The target is an LprI family lysozyme inhibitor protein from Bacillaceae.

Target sequence: MKEKYVKKINETKSEVEKLEATDSSTYALKKVEDDRWEIWDKLLNEIYGALKEQLSAEEMDQLKEEQRNWIKNRDERALEASLKYKGGTQEHLEYSAVSANITEERCYELVEDYMK

Starting minibinder sequence: SFEDLSPKEKARVMELLDILMSQLIIVKVYKSYEPYGLGSPDQIKRINNAIAILLRAIESYDIPFEERVVERMKKVIEILESQ

Computed backbone of the complex, before any changes:
């Protein structure tokens, strides 16, 4: 299972690196970061679902509590980073970029720490 | 349709969509909470209703853009901001 998801993470990283803005507008730039965040979130949910099938009920209860704490922390960190640009066009960009980066990192952490 | 719009009108549409995308961060956050049992059912339902209203506004491009789309976008914003 671990080897499969290490491969999926690498494939997902290649996929997100191919994302390109359709033009230079603020909308197109924000869409790239929103898409990157969504792609990593989708993979994170897939990894979490795979762990549900592998881990004991007790291990999953602990992981669920870890994920509840982690995701609130992700949002706090993304908000904090975005506030450097409060009232500007970059506020959304920074929020989405930081959220995507943190979600990508969590995908690696779950696979490394929990998959066998 | 959007393709029939002048360059100035197209820029206005893109600006309004940009503003609306900024309001959708809260929607994305609450949707990402779902696998972990976070968020209230009422809040999730309000988010889904806001998305549906936005999609209907986009489909209404055949009507004068500022009147109908702006109204629908404002309604989405009101739903997202309600307490």
């Amino acid at each position: 299972m671990k080897e499969k998801y290490v491969k999926k993470i690498n494939e997902t990283k290649s996929e997100v690196e191919k994302l390109e803005a359709t033009d230079s507008s603020t909308y197109a730039l924000k869409k790239v970061e929103d898409d990157r965040w969504e792609i990593w979130d989708k993979l994170l949910n897939e990894i979490y679902g795979a762990l549900k099938e592998q881990l004991s009920a007790e291990e999953m209860d602990q992981l669920k509590e870890e994920q509840r704490n982690w995701i609130k922390n992700r949002d706090e960190r993304a908000l904090e980073a975005s506030l450097k640009y409060k009232g500007g066009t970059q506020e959304h960009l920074e929020y989405s970029a930081v959220s995507a980066n943190i979600t990508e990192e969590r995908c690696y952490e779950l696979v490394e720490d929990y998959m066998k | 349709s959007f393709e029939d719009l002048s360059p100035k009108e197209k820029a206005r549409v893109m600006e309004l969509l940009d503003i609306l995308m900024s309001q959708l961060i809260i929607v994305k956050v609450y949707k990402s909470y779902e696998p972990y049992g976070l968020g209230s059912p009422d809040q999730i339902k309000r988010i889904n209703n806001a998305i549906a209203i936005l999609l209907r506004a986009i489909e209404s491009y055949d009507i004068p853009f500022e009147e109908r789309v702006v109204e629908r976008m404002k309604k989405v914003i009101e739903i997202l901001e309600s307490q």

Every structure and binding outcome here is a computed prediction, and nothing has been measured.

## Candidate 1

Would L38W make the binder better? Probably not; predicted binding looks about the same. In the binder's loop, L38 lies against target R68 and K72. Tryptophan instead reaches target L44, Y48, Q67 and I71 and hydrogen-bonds to Y48. The pose shifts, and the binder's first helix gains some contacts while losing others, including M21's backbone hydrogen bond to target H92. These changes may cancel out, and the starting design remains the parent, the best design so far.

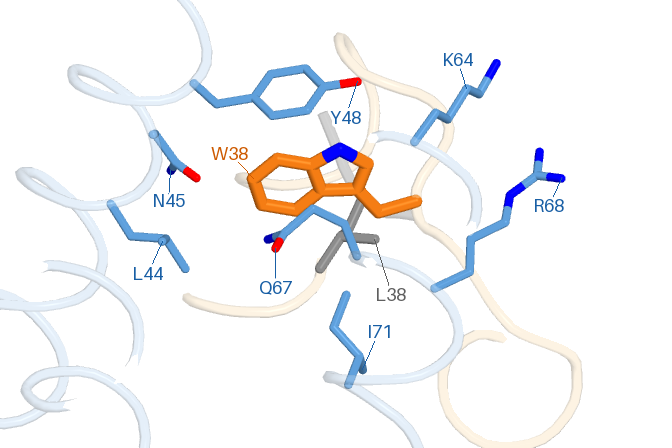
L38W near target Y48, Q67 and I71, with the old binder laid onto the new pose, the old side chain gray, the new one orange and target residues blue. Dashes in these pictures mark polar contacts in a single prediction; the text counts only contacts that most of the models share.

## Candidate 2

Imagine the parent with M14W + I25M + V29Q, all in the first helix: how would its affinity compare? It is predicted to be higher. W14, like the methionine before it, only grazes target Y27. Position 25 keeps target H92 and trades Y95 for D34, W37 and S96. Valine 29 rests against target D75 and Y95, whereas glutamine both touches Y95 and hydrogen-bonds to it, which may suit this partly polar patch. No single substitution can take the credit, and all three pass into the new parent.

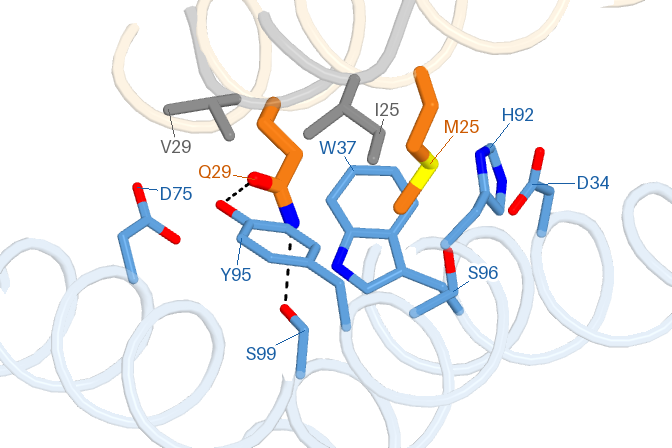
I25M + V29Q, with target D34, W37, H92 and Y95.

## Candidate 3

Is G37V something I'd regret ordering? Probably; predicted binding gets far worse, and no reliable complex emerges. The binder's G37 sits in the loop, where its backbone hydrogen-bonds to target R68. Glycine can adopt backbone angles that branched valine cannot, so the substitution may distort the loop. G37 stays.

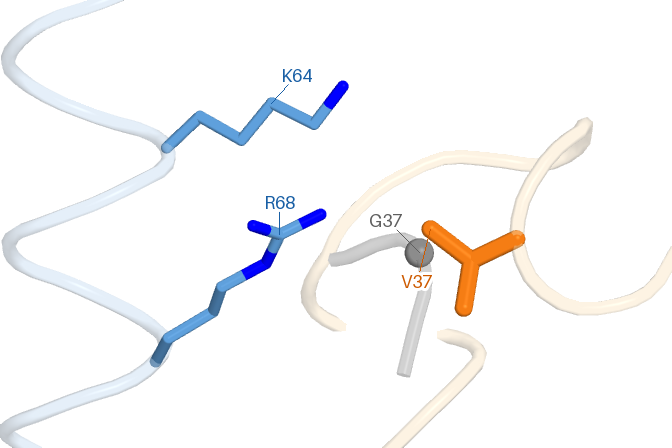
G37V beside target K64 and R68.

## Candidate 4

How does the M25N + Y33V + Y36F variant bind compared with the parent? It is predicted to bind far more weakly, with no dependable pose. Asparagine shortens the first-helix side chain that lies across target D34, W37, H92 and S96. The two binder tyrosines flank target I71, with Y33 hydrogen-bonding to target D75 and Y36 to target Q67, and both replacements lack a hydroxyl. Any of these changes could be responsible, and none is kept.

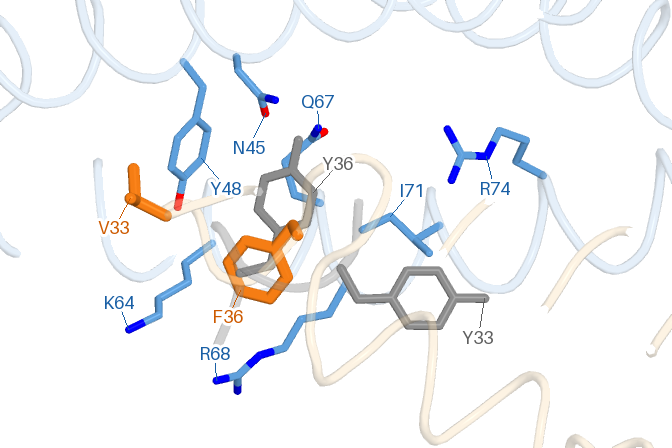
Y33V + Y36F near target Y48, Q67 and I71.

## Candidate 5

Would Q29F make the binder better? Probably not; it looks far worse, and the model cannot place it with confidence. Phenylalanine cannot make the hydrogen bond from binder Q29 to target Y95. Neither can the valine in the starting design, which still docks, so the bulk of a rigid ring is the likelier problem. Q29 is retained.

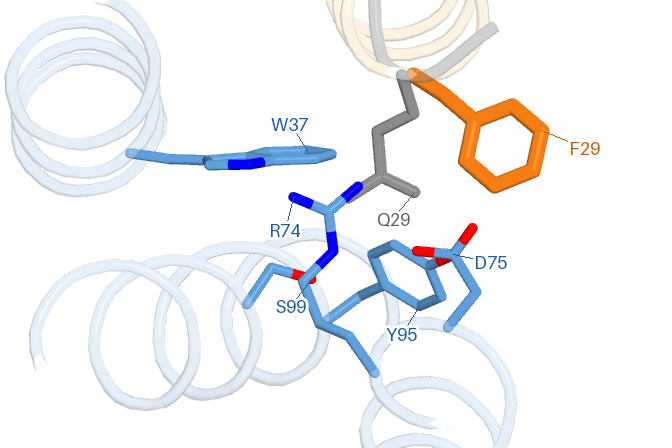
Q29F among target W37, R74, D75 and Y95.

## Candidate 6

Suppose the only substitution is G37R: what happens to affinity? It is expected to fall steeply, and the pose becomes uncertain. The binder loop now carries a positive charge beside target R68, its backbone's partner in the parent. Repulsion could contribute, but neutral valine fares badly too, which points to the loss of glycine itself. The parent is unchanged.

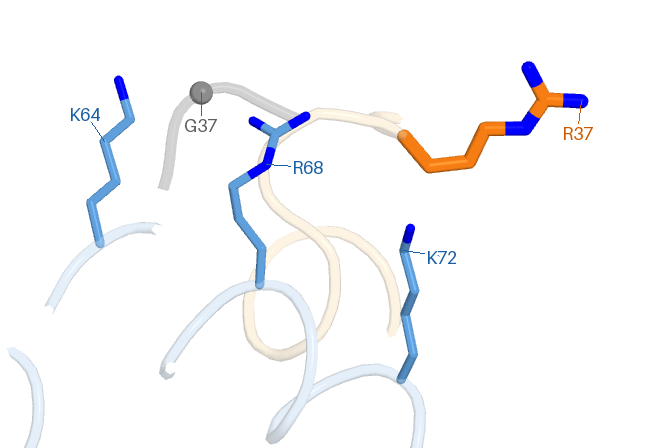
G37R laid onto the parent's pose, near target K64, R68 and K72.

## Candidate 7

Would I regret ordering Y36F on its own? Probably; the prediction is far worse, with no trustworthy pose. In the binder loop, Y36 nestles against target Y48, Q67 and I71, with a side-chain hydrogen bond to Q67 and a backbone one to R68. Phenylalanine removes only the hydroxyl, so the bond to Q67 seems important. This substitution alone could account for candidate 4's result, and it is dropped.

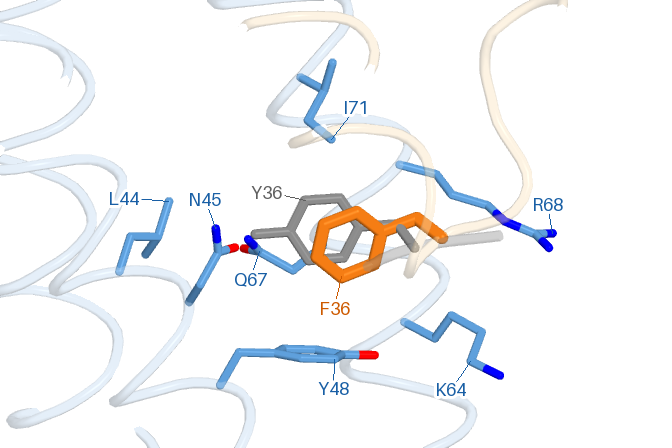
Y36F with target Y48, Q67, R68 and I71.

## Candidate 8

How does the G37E variant bind next to the parent? Far more weakly, by prediction, and without a settled pose. Glutamate might be expected to pair with target R68, which the glycine backbone already contacts. Yet nonpolar, positive and negative replacements all fare badly, suggesting that the binder loop needs glycine's small size or backbone freedom. G37 remains.

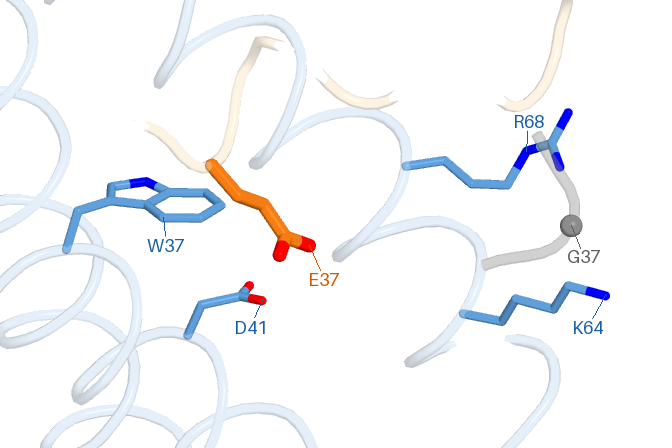
G37E laid onto the parent's pose, near target D41, K64 and R68.

## Candidate 9

Would W14F + M21I + Q29N improve the binder? Probably not; it looks much worse, with no convincing complex. In the parent's first helix, W14 brushes target Y27, M21 rests on target Y27 and K31, and Q29 bonds to target Y95. Every replacement has a shorter reach and may fall short of its partners, but their effects cannot be separated. All three are discarded.

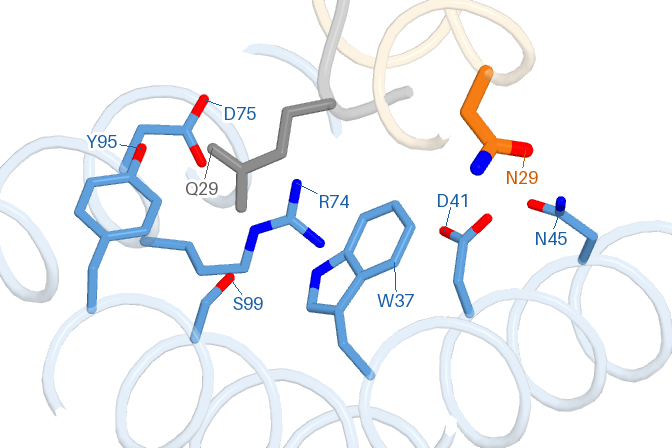
Q29N laid onto the parent's pose, near target W37, R74 and Y95.

## Candidate 10

Imagine M25I + Q29S + I58L added to the parent: how would affinity compare? It is predicted to be far lower, and docking is unreliable. Isoleucine is shorter than binder M25, which spans target D34, W37, H92 and S96. Serine may not reach target Y95 as Q29 does, while I58, in the binder's second helix, hardly meets target Y27. Shortening Q29 is a suspect shared with candidate 9, though neither isolates it. The parent stands.

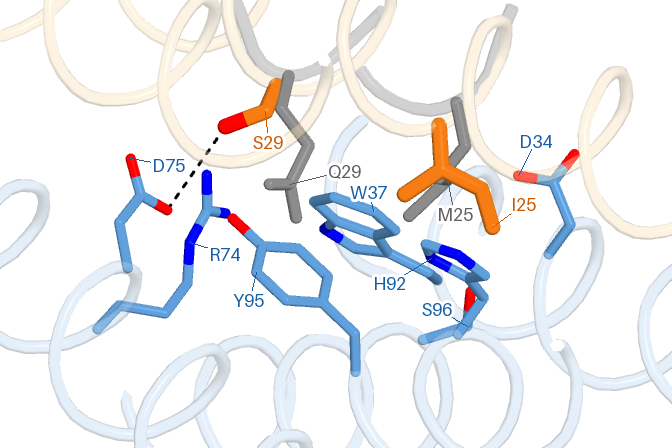
M25I + Q29S, with target D34, W37, H92 and Y95.

## Candidate 11

Is S32I an order I'd regret? Probably; modelled binding drops sharply and no clear pose remains. In the first helix, binder S32 touches target W37 and hydrogen-bonds to target R74. Isoleucine removes the hydroxyl and adds bulk where there may be little room. Serine is kept.

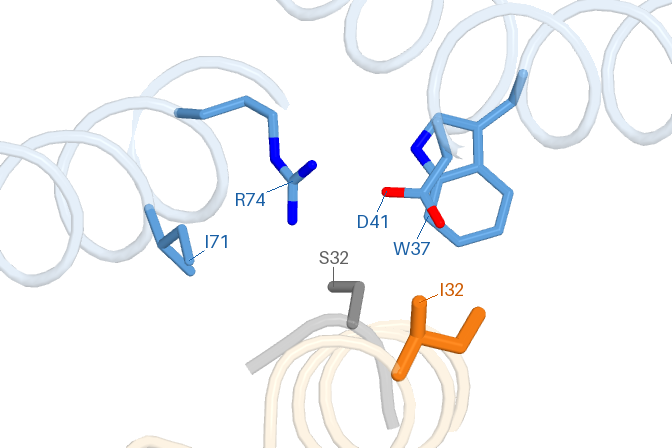
S32I near target W37, D41, I71 and R74.

## Candidate 12

How does the D18Y variant bind relative to the parent? It is computed to bind far more weakly, with its placement in doubt. D18, in the binder's first helix, forms a salt bridge with target K30. A large, neutral tyrosine cannot supply that charge pairing, which plausibly explains the loss. D18 stays.

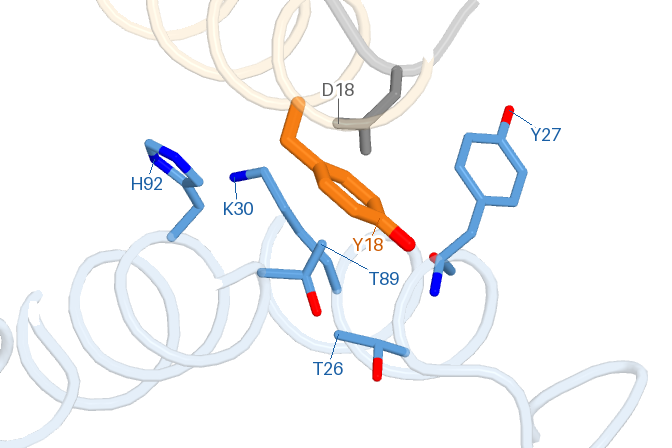
D18Y near target T26, Y27, K30 and H92.

## Candidate 13

Would P35G make the binder better? Probably not; it looks far worse, and the model finds no firm pose. The binder's P35 leans on target Y48 and restricts the loop backbone just before Y36. Glycine removes the ring and may leave the loop too flexible. The parent keeps P35.

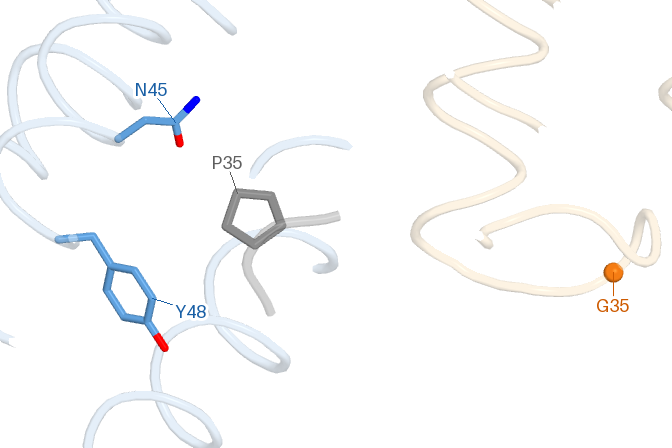
P35G laid onto the parent's pose, beside target N45 and Y48.

## Candidate 14

If the binder differs from the parent only by Y36P, how does affinity compare? It is predicted to be much lower, again without a credible pose. Proline removes the aromatic ring that meets target Y48, Q67 and I71, along with the hydroxyl that bonds to Q67, and it constrains the binder loop. Together with Y36F, this suggests that the whole tyrosine is needed, and it stays.

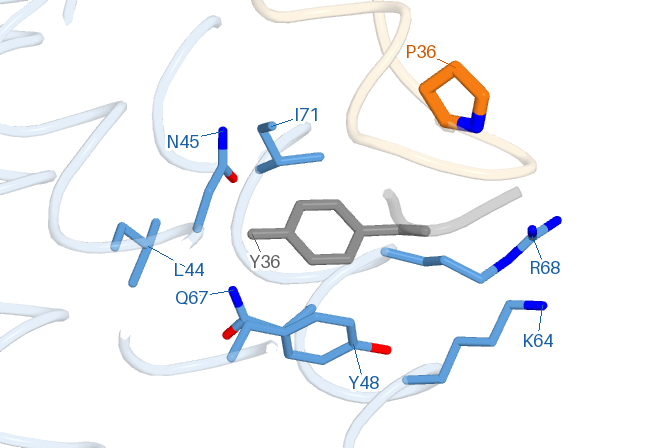
Y36P laid onto the parent's pose, near target Y48, Q67, R68 and I71.

## Candidate 15

Would I regret ordering L17K? No, it improves predicted binding. Leucine and lysine at this first-helix position both lie against target Y27, so the contacts do not explain the gain. Lysine's carbon chain may preserve the packing while its charged tip suits the surrounding water. L17K joins the parent.

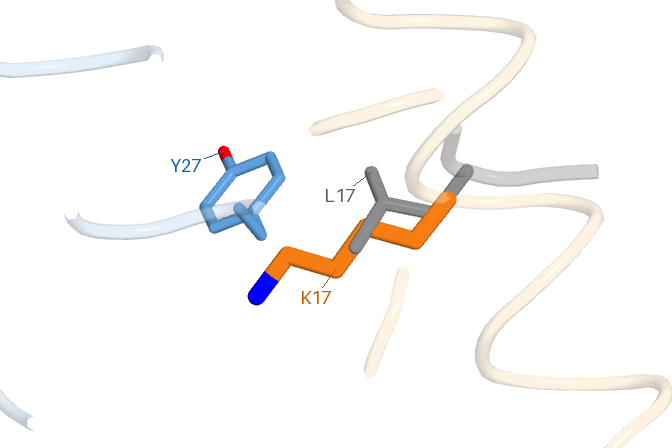
L17K beside target Y27.

## Candidate 16

How does the M25I variant bind compared with this parent? It is predicted to bind more tightly. Binder M25 now touches target D34, W37 and H92; isoleucine keeps D34 and H92, gives up W37 and adds K30 and S96. Binder D18 also gains hydrogen bonds to target T26 and the Y27 backbone, and binder M21 reaches target D34, though binder K28 stops packing against target E38. The compact side chain may let the helix seat better.

This return to the starting residue suggests that other substitutions drove the results of candidates 2 and 10, although the backgrounds differ. M25I is carried forward.

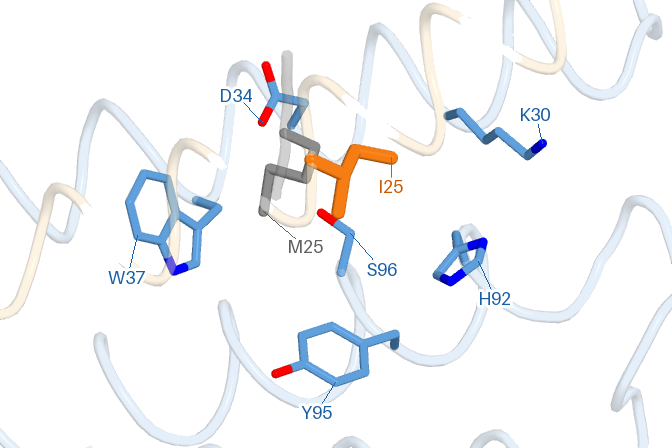
M25I among target K30, D34, H92 and S96.

## Candidate 17

Would E66M make the binder better? Probably, yes; predicted binding improves. Position 66 is in the binder's third helix, and neither residue makes a lasting contact with the target. Elsewhere, binder W14 settles onto target Y27 and the binder's D18 backbone bonds to target K30, while binder I26 loses target Y95. The effect is presumably indirect, and the contacts do not reveal its cause. E66M is kept.

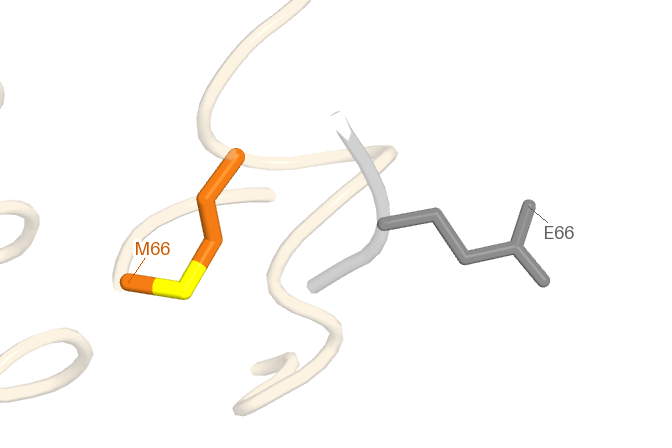
E66M with the old binder laid onto the new pose and no target residue close enough to draw.

## What does this target want from a binder?

The best design is candidate 17, which differs from the start by M14W + L17K + V29Q + E66M. It is predicted to bind far better than the starting design, with a confidently modelled interface.

Final sequence: SFEDLSPKEKARVWELKDILMSQLIIVKQYKSYEPYGLGSPDQIKRINNAIAILLRAIESYDIPFMERVVERMKKVIEILESQ

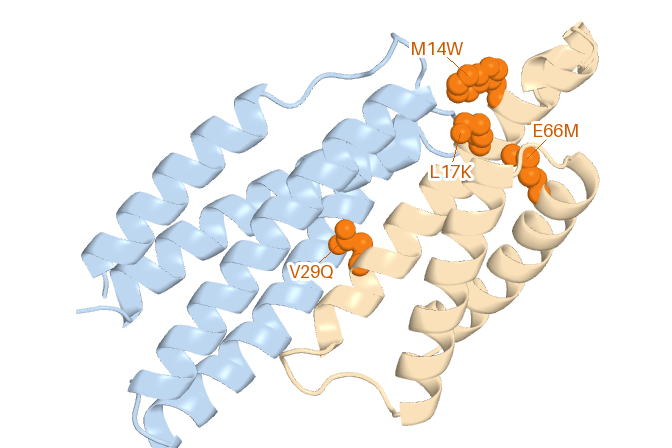
The final complex, with the target pale blue, the binder pale orange and side chains that differ from the start as orange spheres.

The predictions favor a helix and an adjoining loop laid across the target's helices. At one end, binder W14, K17 and M21, with I58 from the second helix, offer packing surfaces to target Y27, and an acidic D18 pairs with target K30. In the middle, binder position 25 favors isoleucine over methionine against target D34 and H92, while binder K28 forms salt bridges with target D34 and E38.

Further along, the modelled interface combines packing with hydrogen bonds. Binder Q29 lies against target W37 and Y95 and bonds to R74 and S99, the small binder S32 also bonds to R74, and binder Y33 bonds to target D75. The loop favors proline at 35 against target Y48, tyrosine at 36 for target Q67, and glycine at 37 beside target R68.

The predictions argue against replacing those three loop residues, swapping D18 for tyrosine, or putting bulky nonpolar side chains at binder positions 29 and 32. Tryptophan at binder position 38 is tolerated but brings no predicted gain.